The target is heat shock protein STI from green plants (Viridiplantae).

Target sequence: MADELKAKGNAAFSSGNFEEAITYFTQAIEVDPSNHVLYSNRSASHASLKDYGAALEDAQKAADKCIELKPDFAKGYSRKGALQFFMKEWDKAIETYQKGLALEPDNQELKDGLQRAIDAIGRFASGAASAEEVKDRQNRSMADPEVQHILKDPIMQNVLRDFQEDPRGAQKHLGKPEIMAKINKLVAAGIIQVK

Starting minibinder: MSFSEDFEEILYFLIIILDFQLDIVEEDDDDDLIRAIIKEAKEFKEDLIESYEENKDEYDDDDDEEEFDNKVDLIDKFIDELEEMLED

Modelled complex:
Amino acid sequence: MADELKAKGNAAFSSGNFEEAITYFTQAIEVDPSNHVLYSNRSASHASLKDYGAALEDAQKAADKCIELKPDFAKGYSRKGALQFFMKEWDKAIETYQKGLALEPDNQELKDGLQRAIDAIGRFASGAASAEEVKDRQNRSMADPEVQHILKDPIMQNVLRDFQEDPRGAQKHLGKPEIMAKINKLVAAGIIQVK
Amino acid sequence: MSFSEDFEEILYFLIIILDFQLDIVEEDDDDDLIRAIIKEAKEFKEDLIESYEENKDEYDDDDDEEEFDNKVDLIDKFIDELEEMLED
């Protein structure tokens, strides 16, 4: 059933009938919702119609299911990290790329992706981004539940207060990996600046 | 939002989508599907080149042109990989 529907979707795609392909791939997904390749098929069909919002949604599902099915497959992490980078979730992209590098430390695609995400945070933090970009990033970041959780953390409130009142003495907090990770998250979100 | 930022986002996204299509090719040994994917990649490339030329005045000439050329090369590399699969 799912294989027949996929074959019909592939045939429609090969004929340039992308709306028809989407219909068949959607039906195939209803039968086999764990098959990450079907979401890749549907994403490609949406992209060919220039429906990039729908293509992005399906690409995210494909990446997540690929990692679920193949947790030791470094390429899956490269794909998810690239999507997170595209959505400007650079802190999440760094985490995802690092998971892939734990599997394949010499993978150049993962190294390049990690560096791109780090560079994007650096550009944003240094003020190279336009004022409009900074404002848009901050607005989205303040709605992020993870950012809100960090800002409500009493330990982090004390850490941030220490940086305001005694910046040199507060540098001891940066030696704690958990604190450093949360500070990096706030910098990437555009909530604070580090100089 | 600047045109260069929109263009880079679209180009980067399309490169990501092409990479996902490698899974499609690996699962199905279907030369017609591979040819269709190559055709779509070539159309993406031509659309991006046309968009770059139409908005060229909005870009920093040296750095933006090199970045654009590098991304076009990634699409060409993808196409070459698929064309090699058809030759086996």
């Amino acid at each position: 059933m799912a294989d027949e529907l996929k074959a019909k979707g592939n045939a429609a795609f090969s004929s340039g009938n992308f709306e028809e392909a989407i219909t068949y791939f959607t039906q195939a997904i209803e039968v086999d919702p764990s098959n990450h390749v079907l979401y890749s098929n549907r994403s490609a069909s949406h992209a060919s119609l220039k429906d990039y919002g729908a293509a992005l949604e399906d690409a995210q599902k494909a990446a997540d299911k690929c990692i679920e099915l193949k947790p030791d497959f470094a390429k899956g992490y490269s794909r998810k990290g690239a999507l997170q980078f595209f959505m400007k979730e650079w802190d999440k992209a760094i985490e995802t790329y690092q998971k892939g590098l734990a599997l394949e430390p010499d993978n150049q695609e993962l190294k390049d992706g990690l560096q791109r995400a780090i560079d994007a945070i650096g550009r944003f933090a240094s003020g190279a981004a336009s004022a409009e970009e900074v404002k848009d990033r901050q607005n989205r970041s303040m709605a992020d539940p993870e950012v809100q959780h960090i800002l409500k953390d009493p330990i982090m409130q004390n850490v941030l207060r220490d940086f305001q009142e005694d910046p040199r003495g507060a540098q001891k907090h940066l030696g704690k990996p958990e604190i450093m990770a949360k500070i990096n998250k706030l910098v990437a979100a555009g909530i604070i600046q580090v100089k | 939002m600047s045109f260069s930022e929109d263009f880079e986002e679209i180009l980067y996204f399309l490169i990501i989508i092409l990479d996902f299509q490698l899974d499609i090719v690996e699962e199905d040994d279907d030369d017609d599907l591979i040819r269709a994917i190559i055709k779509e990649a070539k159309e993406f490339k031509e659309d991006l080149i046309e968009s770059y030329e139409e908005n060229k005045d909005e870009y920093d000439d040296d750095d933006d042109e090199e970045e654009f050329d590098n991304k076009v090369d990634l699409i060409d590399k993808f196409i070459d990989e698929l064309e090699e699969m058809l030759e086996d």

All structures and binding effects here are computed rather than measured.

The first candidate mutates the binder's Phe20 to Glu, Glu27 to Phe and Leu33 to Phe. Predicted affinity is far lower. Phe20 originally sits among the target's Ala59, Ala62, Ala63 and Leu83, where burying a charge would probably be costly. The mutant cannot be placed reliably, so the cause is uncertain, and the starting sequence remains the working design.

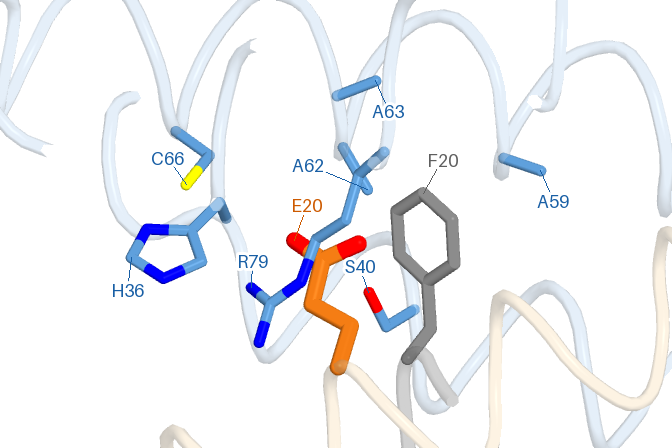
Phe20 to Glu near the target's Ala59, Ala62 and Ala63, with the old side chain gray, the new one orange and target residues blue. Throughout, dashed lines are the polar contacts of just the one model drawn; the description keeps to bonds found in a majority of the models.

Tyr12 to Arg, Gln21 to Asn and Asp23 to Ser are together computed to be strongly unfavorable. In the working design, Tyr12 lies against the target's Ala82 and Phe85, Gln21 meets its Ala44, and Asp23 pairs with its Arg79. No dependable structure emerges, but losing aromatic packing and a salt bridge could both contribute.

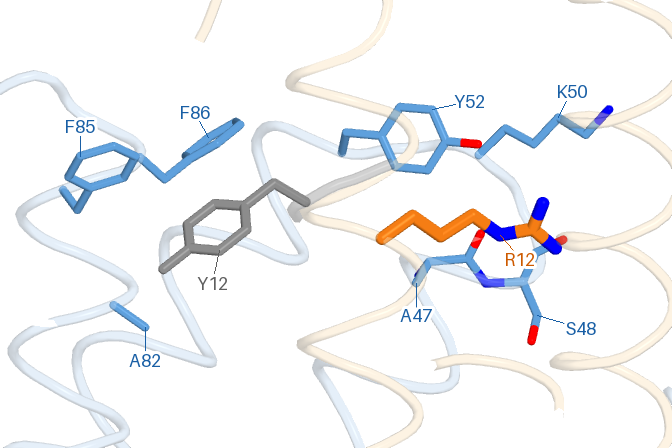
Tyr12 to Arg, overlaid on the working design's pose, with the target's Ala82, Phe85 and Phe86.

Combining Leu22 to Ile, Asp23 to Leu and Asp32 to Asn is predicted to impair binding severely. Leu22 and Asp32 only graze the target, so suspicion falls on position 23, where leucine cannot form the salt bridge to target Arg79. The mutant's placement is too uncertain to confirm this.

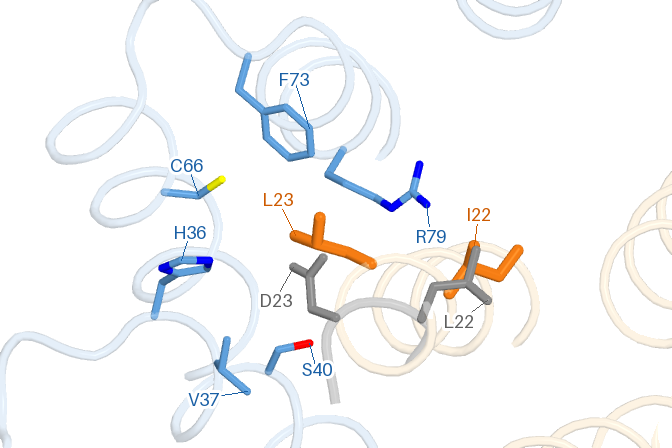
Asp23 to Leu and Leu22 to Ile, with the target's His36, Phe73 and Arg79.

With Glu5 to Tyr, Ile16 to Met and Glu27 to Trp, the predicted effect is negative. Tyr5 removes a like-charge encounter with target Glu133 and reaches the target's Leu56 and Met87. However, Met16 loses target Leu83, Trp27 gives up the salt bridge to target Lys6, and the binder shifts. The losses appear to outweigh the new packing.

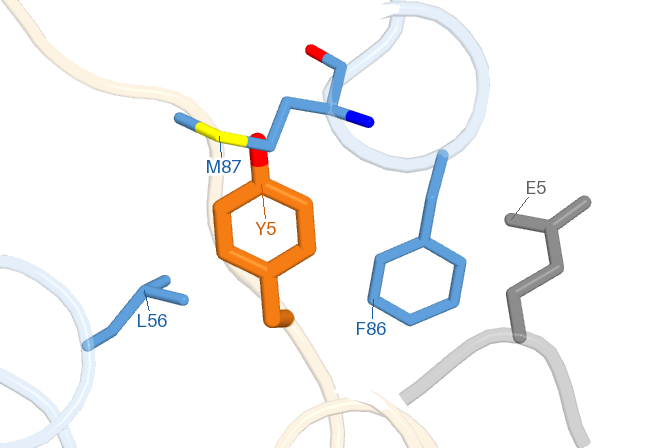
Glu5 to Tyr near the target's Leu56 and Met87, with the old binder overlaid on the new pose.

Glu9 to Asp and Glu26 to Arg leave predicted affinity essentially unchanged. The shorter Asp9 still touches the target's Phe86 and pairs with its Lys88, while position 26 makes no lasting contact either way. The working design stays as it is.

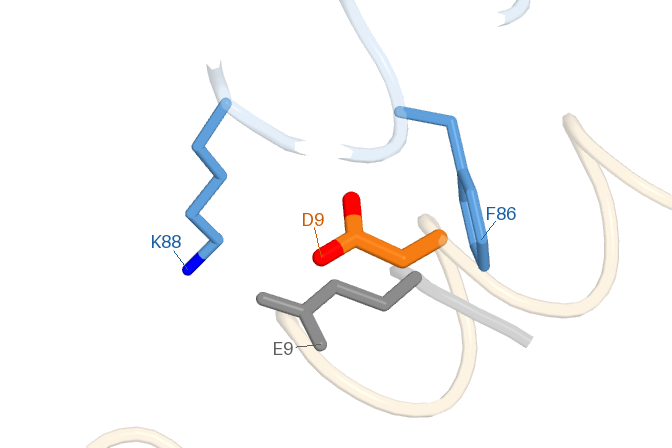
Glu9 to Asp beside the target's Phe86 and Lys88.

The next candidate carries Met1 to Leu, Phe13 to Pro and Ile37 to Ala, and predicted affinity decreases sharply. The binder's Phe13 fills a hydrophobic patch formed by the target's Tyr52, Ala55, Leu56, Leu83 and Phe86, of which proline reaches only Leu56. Proline also lacks the backbone hydrogen that a helix needs, making it a likelier cause than the other, peripheral mutations.

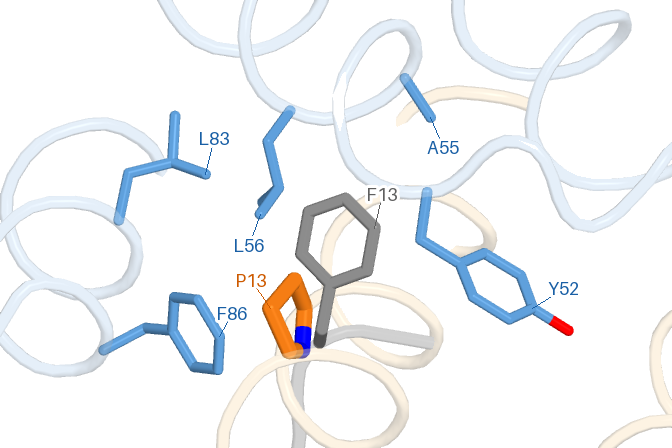
Phe13 to Pro among the target's Tyr52, Leu56, Leu83 and Phe86.

Asp28 to Asn, Asp32 to Thr and Ala36 to Ser are computed to be unfavorable. Neutral Asn28 loses the salt bridge to target Lys6 and the hydrogen bond to target Asn10, while the more polar Ser36 no longer rests on the target's Phe13. Either change could matter; position 32 stays marginal.

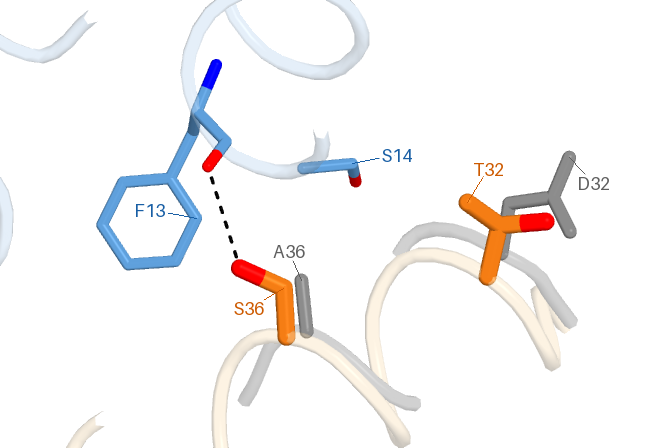
Ala36 to Ser and Asp32 to Thr beside the target's Phe13 and Ser14.

Pairing Ile24 to Val with Glu27 to Leu lowers predicted affinity. Position 24 trades the target's Ser40 and Asn41 for its Val37, and Leu27 makes no stable contact. Once again target Lys6 loses an acidic partner, a plausible cause, although the binder's Tyr12 and Asp19 also lose contacts.

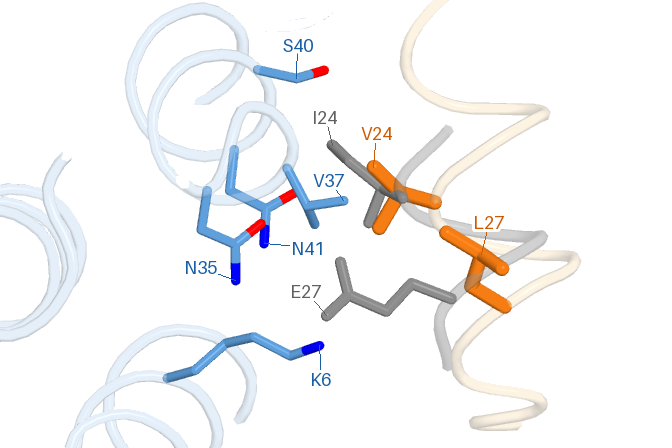
Ile24 to Val and Glu27 to Leu, with the target's Lys6, Val37, Ser40 and Asn41.

For Glu27 to Pro with Ile37 to Val, the predicted effect is strongly negative. Val37 gains packing against the target's Phe13, but Pro27 abandons the target's Lys6 and Val37, and the binder moves. Besides removing a charge, proline may distort the end of the first helix.

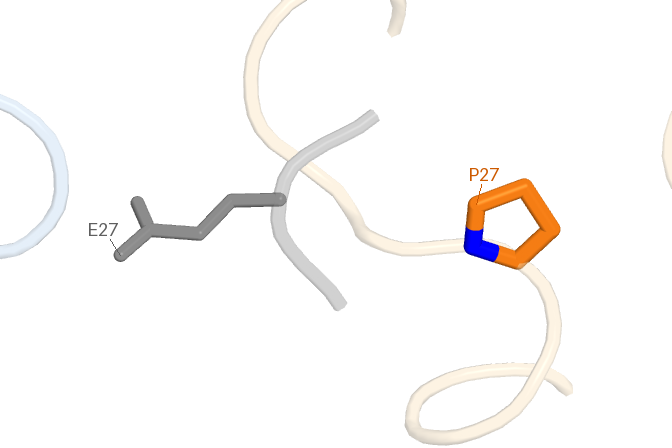
Glu27 to Pro, with the old binder overlaid on the new pose and no target residue near enough to draw.

Phe13 to Arg, Asp19 to Leu and Leu33 to Ala are predicted to impair binding greatly. They put a charge at a position facing hydrophobic residues, remove the acid paired with the target's Lys75 and Arg79, and shrink a side chain resting on the target's Phe13. Each is a plausible liability, but no trustworthy structure is available to check.

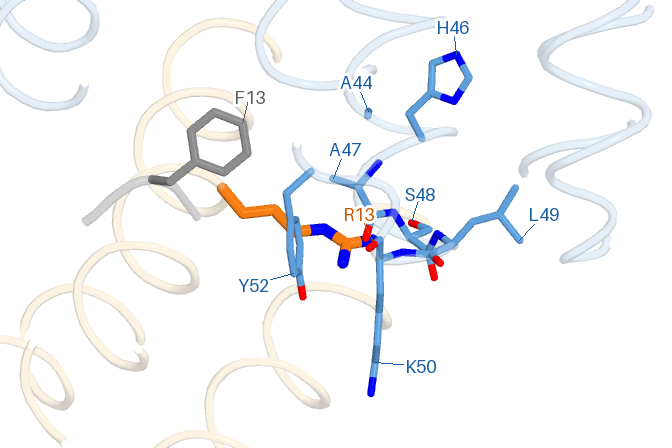
Phe13 to Arg, overlaid on the working design's pose, with the target's Ala47, Lys50 and Tyr52.

With Glu9 to Asp, Phe13 to Leu and Phe20 to Met, predicted affinity is higher, and this candidate becomes the working design. Leu13 keeps the target's Tyr52, Leu56 and Phe86, and Met20 keeps its Ala59, Ala63 and Arg79, while Asp9 loses the bridge to target Lys88. Contacts are lost overall, so they do not explain the gain. Smaller hydrophobic side chains may simply fit with less strain.

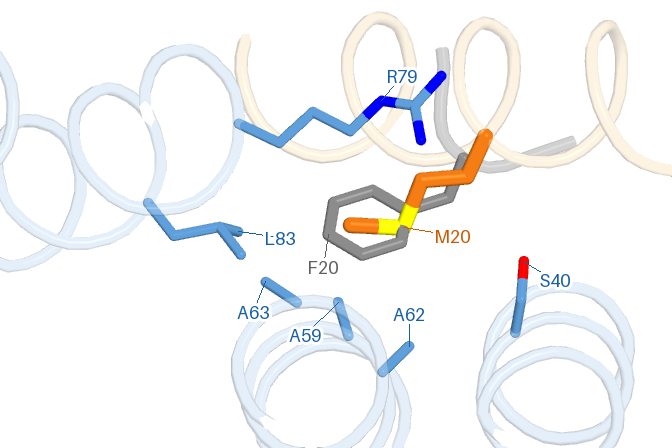
Phe20 to Met among the target's Ala59, Ala62, Ala63 and Arg79.

Adding Asp28 to Glu, Asp47 to Glu and Leu74 to Gln is computed to be favorable, and all three are carried forward. Glu28 and Glu47 preserve the salt bridges to the target's Lys6 and Lys50, respectively, and Gln74 has no persistent target contact. Longer acids might reach their lysines more comfortably, but the unchanged contacts leave the reason open.

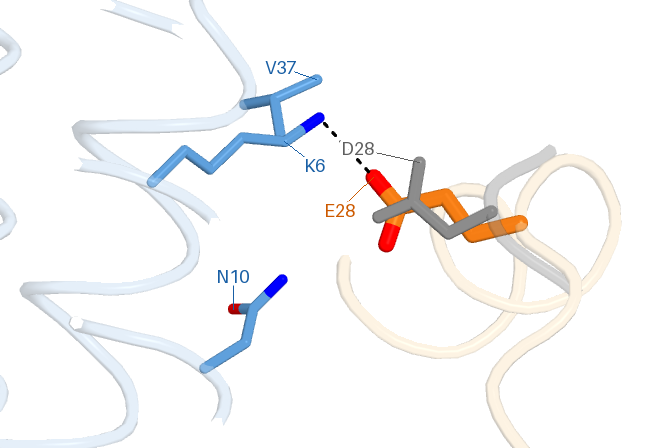
Asp28 to Glu near the target's Lys6, Asn10 and Val37.

Phe3 to Ile, Phe44 to Pro and Glu47 to Tyr have a roughly neutral predicted effect and are not kept. Ile3 adds packing on the target's Leu56 and Phe86, whereas Pro44 loses its Ala47 and Ser48, and Tyr47 loses its Lys50. Gains and losses may cancel.

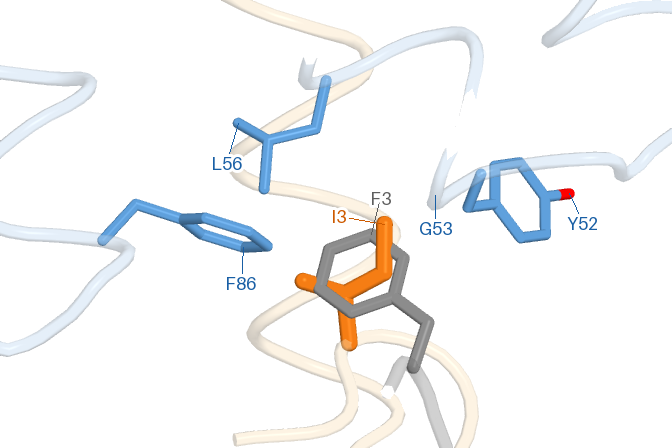
Phe3 to Ile near the target's Tyr52, Leu56 and Phe86.

When Ile10 to Gly accompanies Glu40 to Tyr, predicted affinity decreases. Glycine nearly lets go of target Tyr52 and tends to weaken helices. Tyr40 gains contacts with the target's Phe13 and Gly16 but forfeits the hydrogen bond to its Ser48, so either mutation could be responsible.

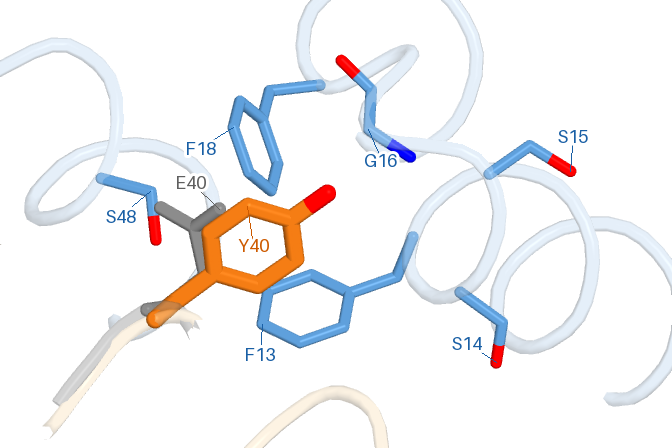
Glu40 to Tyr, with the target's Phe13, Gly16, Phe18 and Ser48.

Ile24 to Asp plus Glu28 to Ala is predicted to impair binding. Asp24 pairs with the target's Lys6 and hydrogen-bonds to its Asn10 and Asn41, while Ala28 loses its own bridge to that lysine. The new polar contacts may not repay this loss and the cost of stripping water from aspartate.

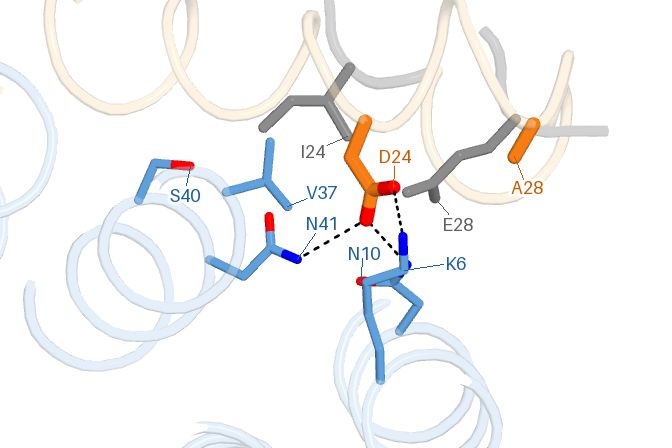
Ile24 to Asp and Glu28 to Ala near the target's Lys6, Asn10 and Asn41.

Ile24 to Val with Phe44 to His is predicted to improve binding, and both join the working design. Val24 touches the target's Asn41 as well as its Val37, His44 retains target Ala47, and the binder's Glu27 regains its bridge to target Lys6. Val24 also appeared in the unfavorable candidate with Leu27, which suggests that losing Glu27 was the problem there, though neither candidate isolates the valine.

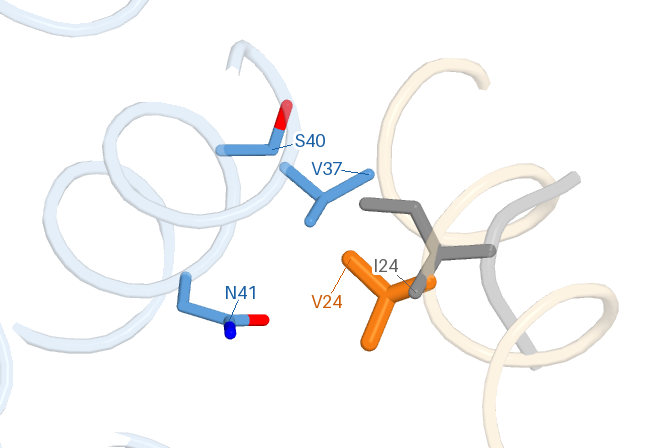
Ile24 to Val beside the target's Val37, Ser40 and Asn41.

This working design is the best overall, with far higher predicted affinity than the start. It carries Glu9 to Asp, Phe13 to Leu, Phe20 to Met, Ile24 to Val, Asp28 to Glu, Phe44 to His, Asp47 to Glu and Leu74 to Gln.

Final sequence: MSFSEDFEDILYLLIIILDMQLDVVEEEDDDDLIRAIIKEAKEHKEELIESYEENKDEYDDDDDEEEFDNKVDQIDKFIDELEEMLED

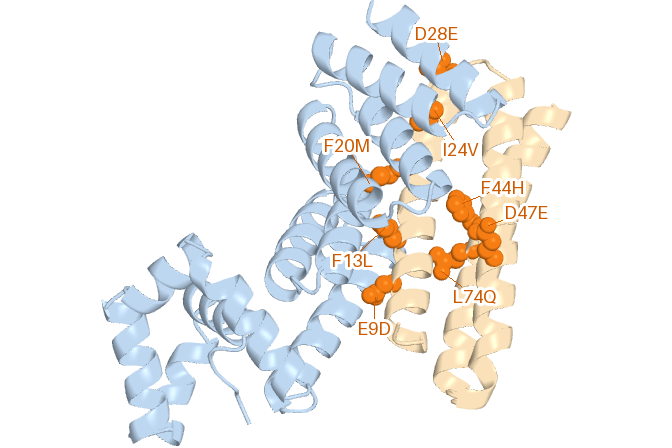
The final complex, with the target pale blue, the binder pale orange and side chains that differ from the start as orange spheres.

The predictions favor a first helix with a hydrophobic face. The binder's Ile10, Tyr12, Leu13, Leu14 and Ile16 cover the target's patch around Tyr52, Ala82 and Phe86, Met20 sits against its Ala59, Ala62 and Ala63, and Val24 meets its Val37. Moderately sized nonpolar side chains appear sufficient at binder positions 13, 20 and 24. On the second helix, Leu33 and Ala36 supply nonpolar packing against the target's Phe13.

Around this core, the predictions favor acids: binder Asp19 and Asp23 at the target's Lys75 and Arg79 site, Glu27 and Glu28 at its Lys6, Glu40 at its Ser48 and, less certainly, Glu47 at its Lys50. They argue against charges at binder positions 12, 13, 20 and 24, proline or glycine in the first helix, and removing the acids at 19, 23, 27 or 28. Because the mutations come in groups, these preferences are inferences, but matching the target's chemistry appears to matter more than adding contacts.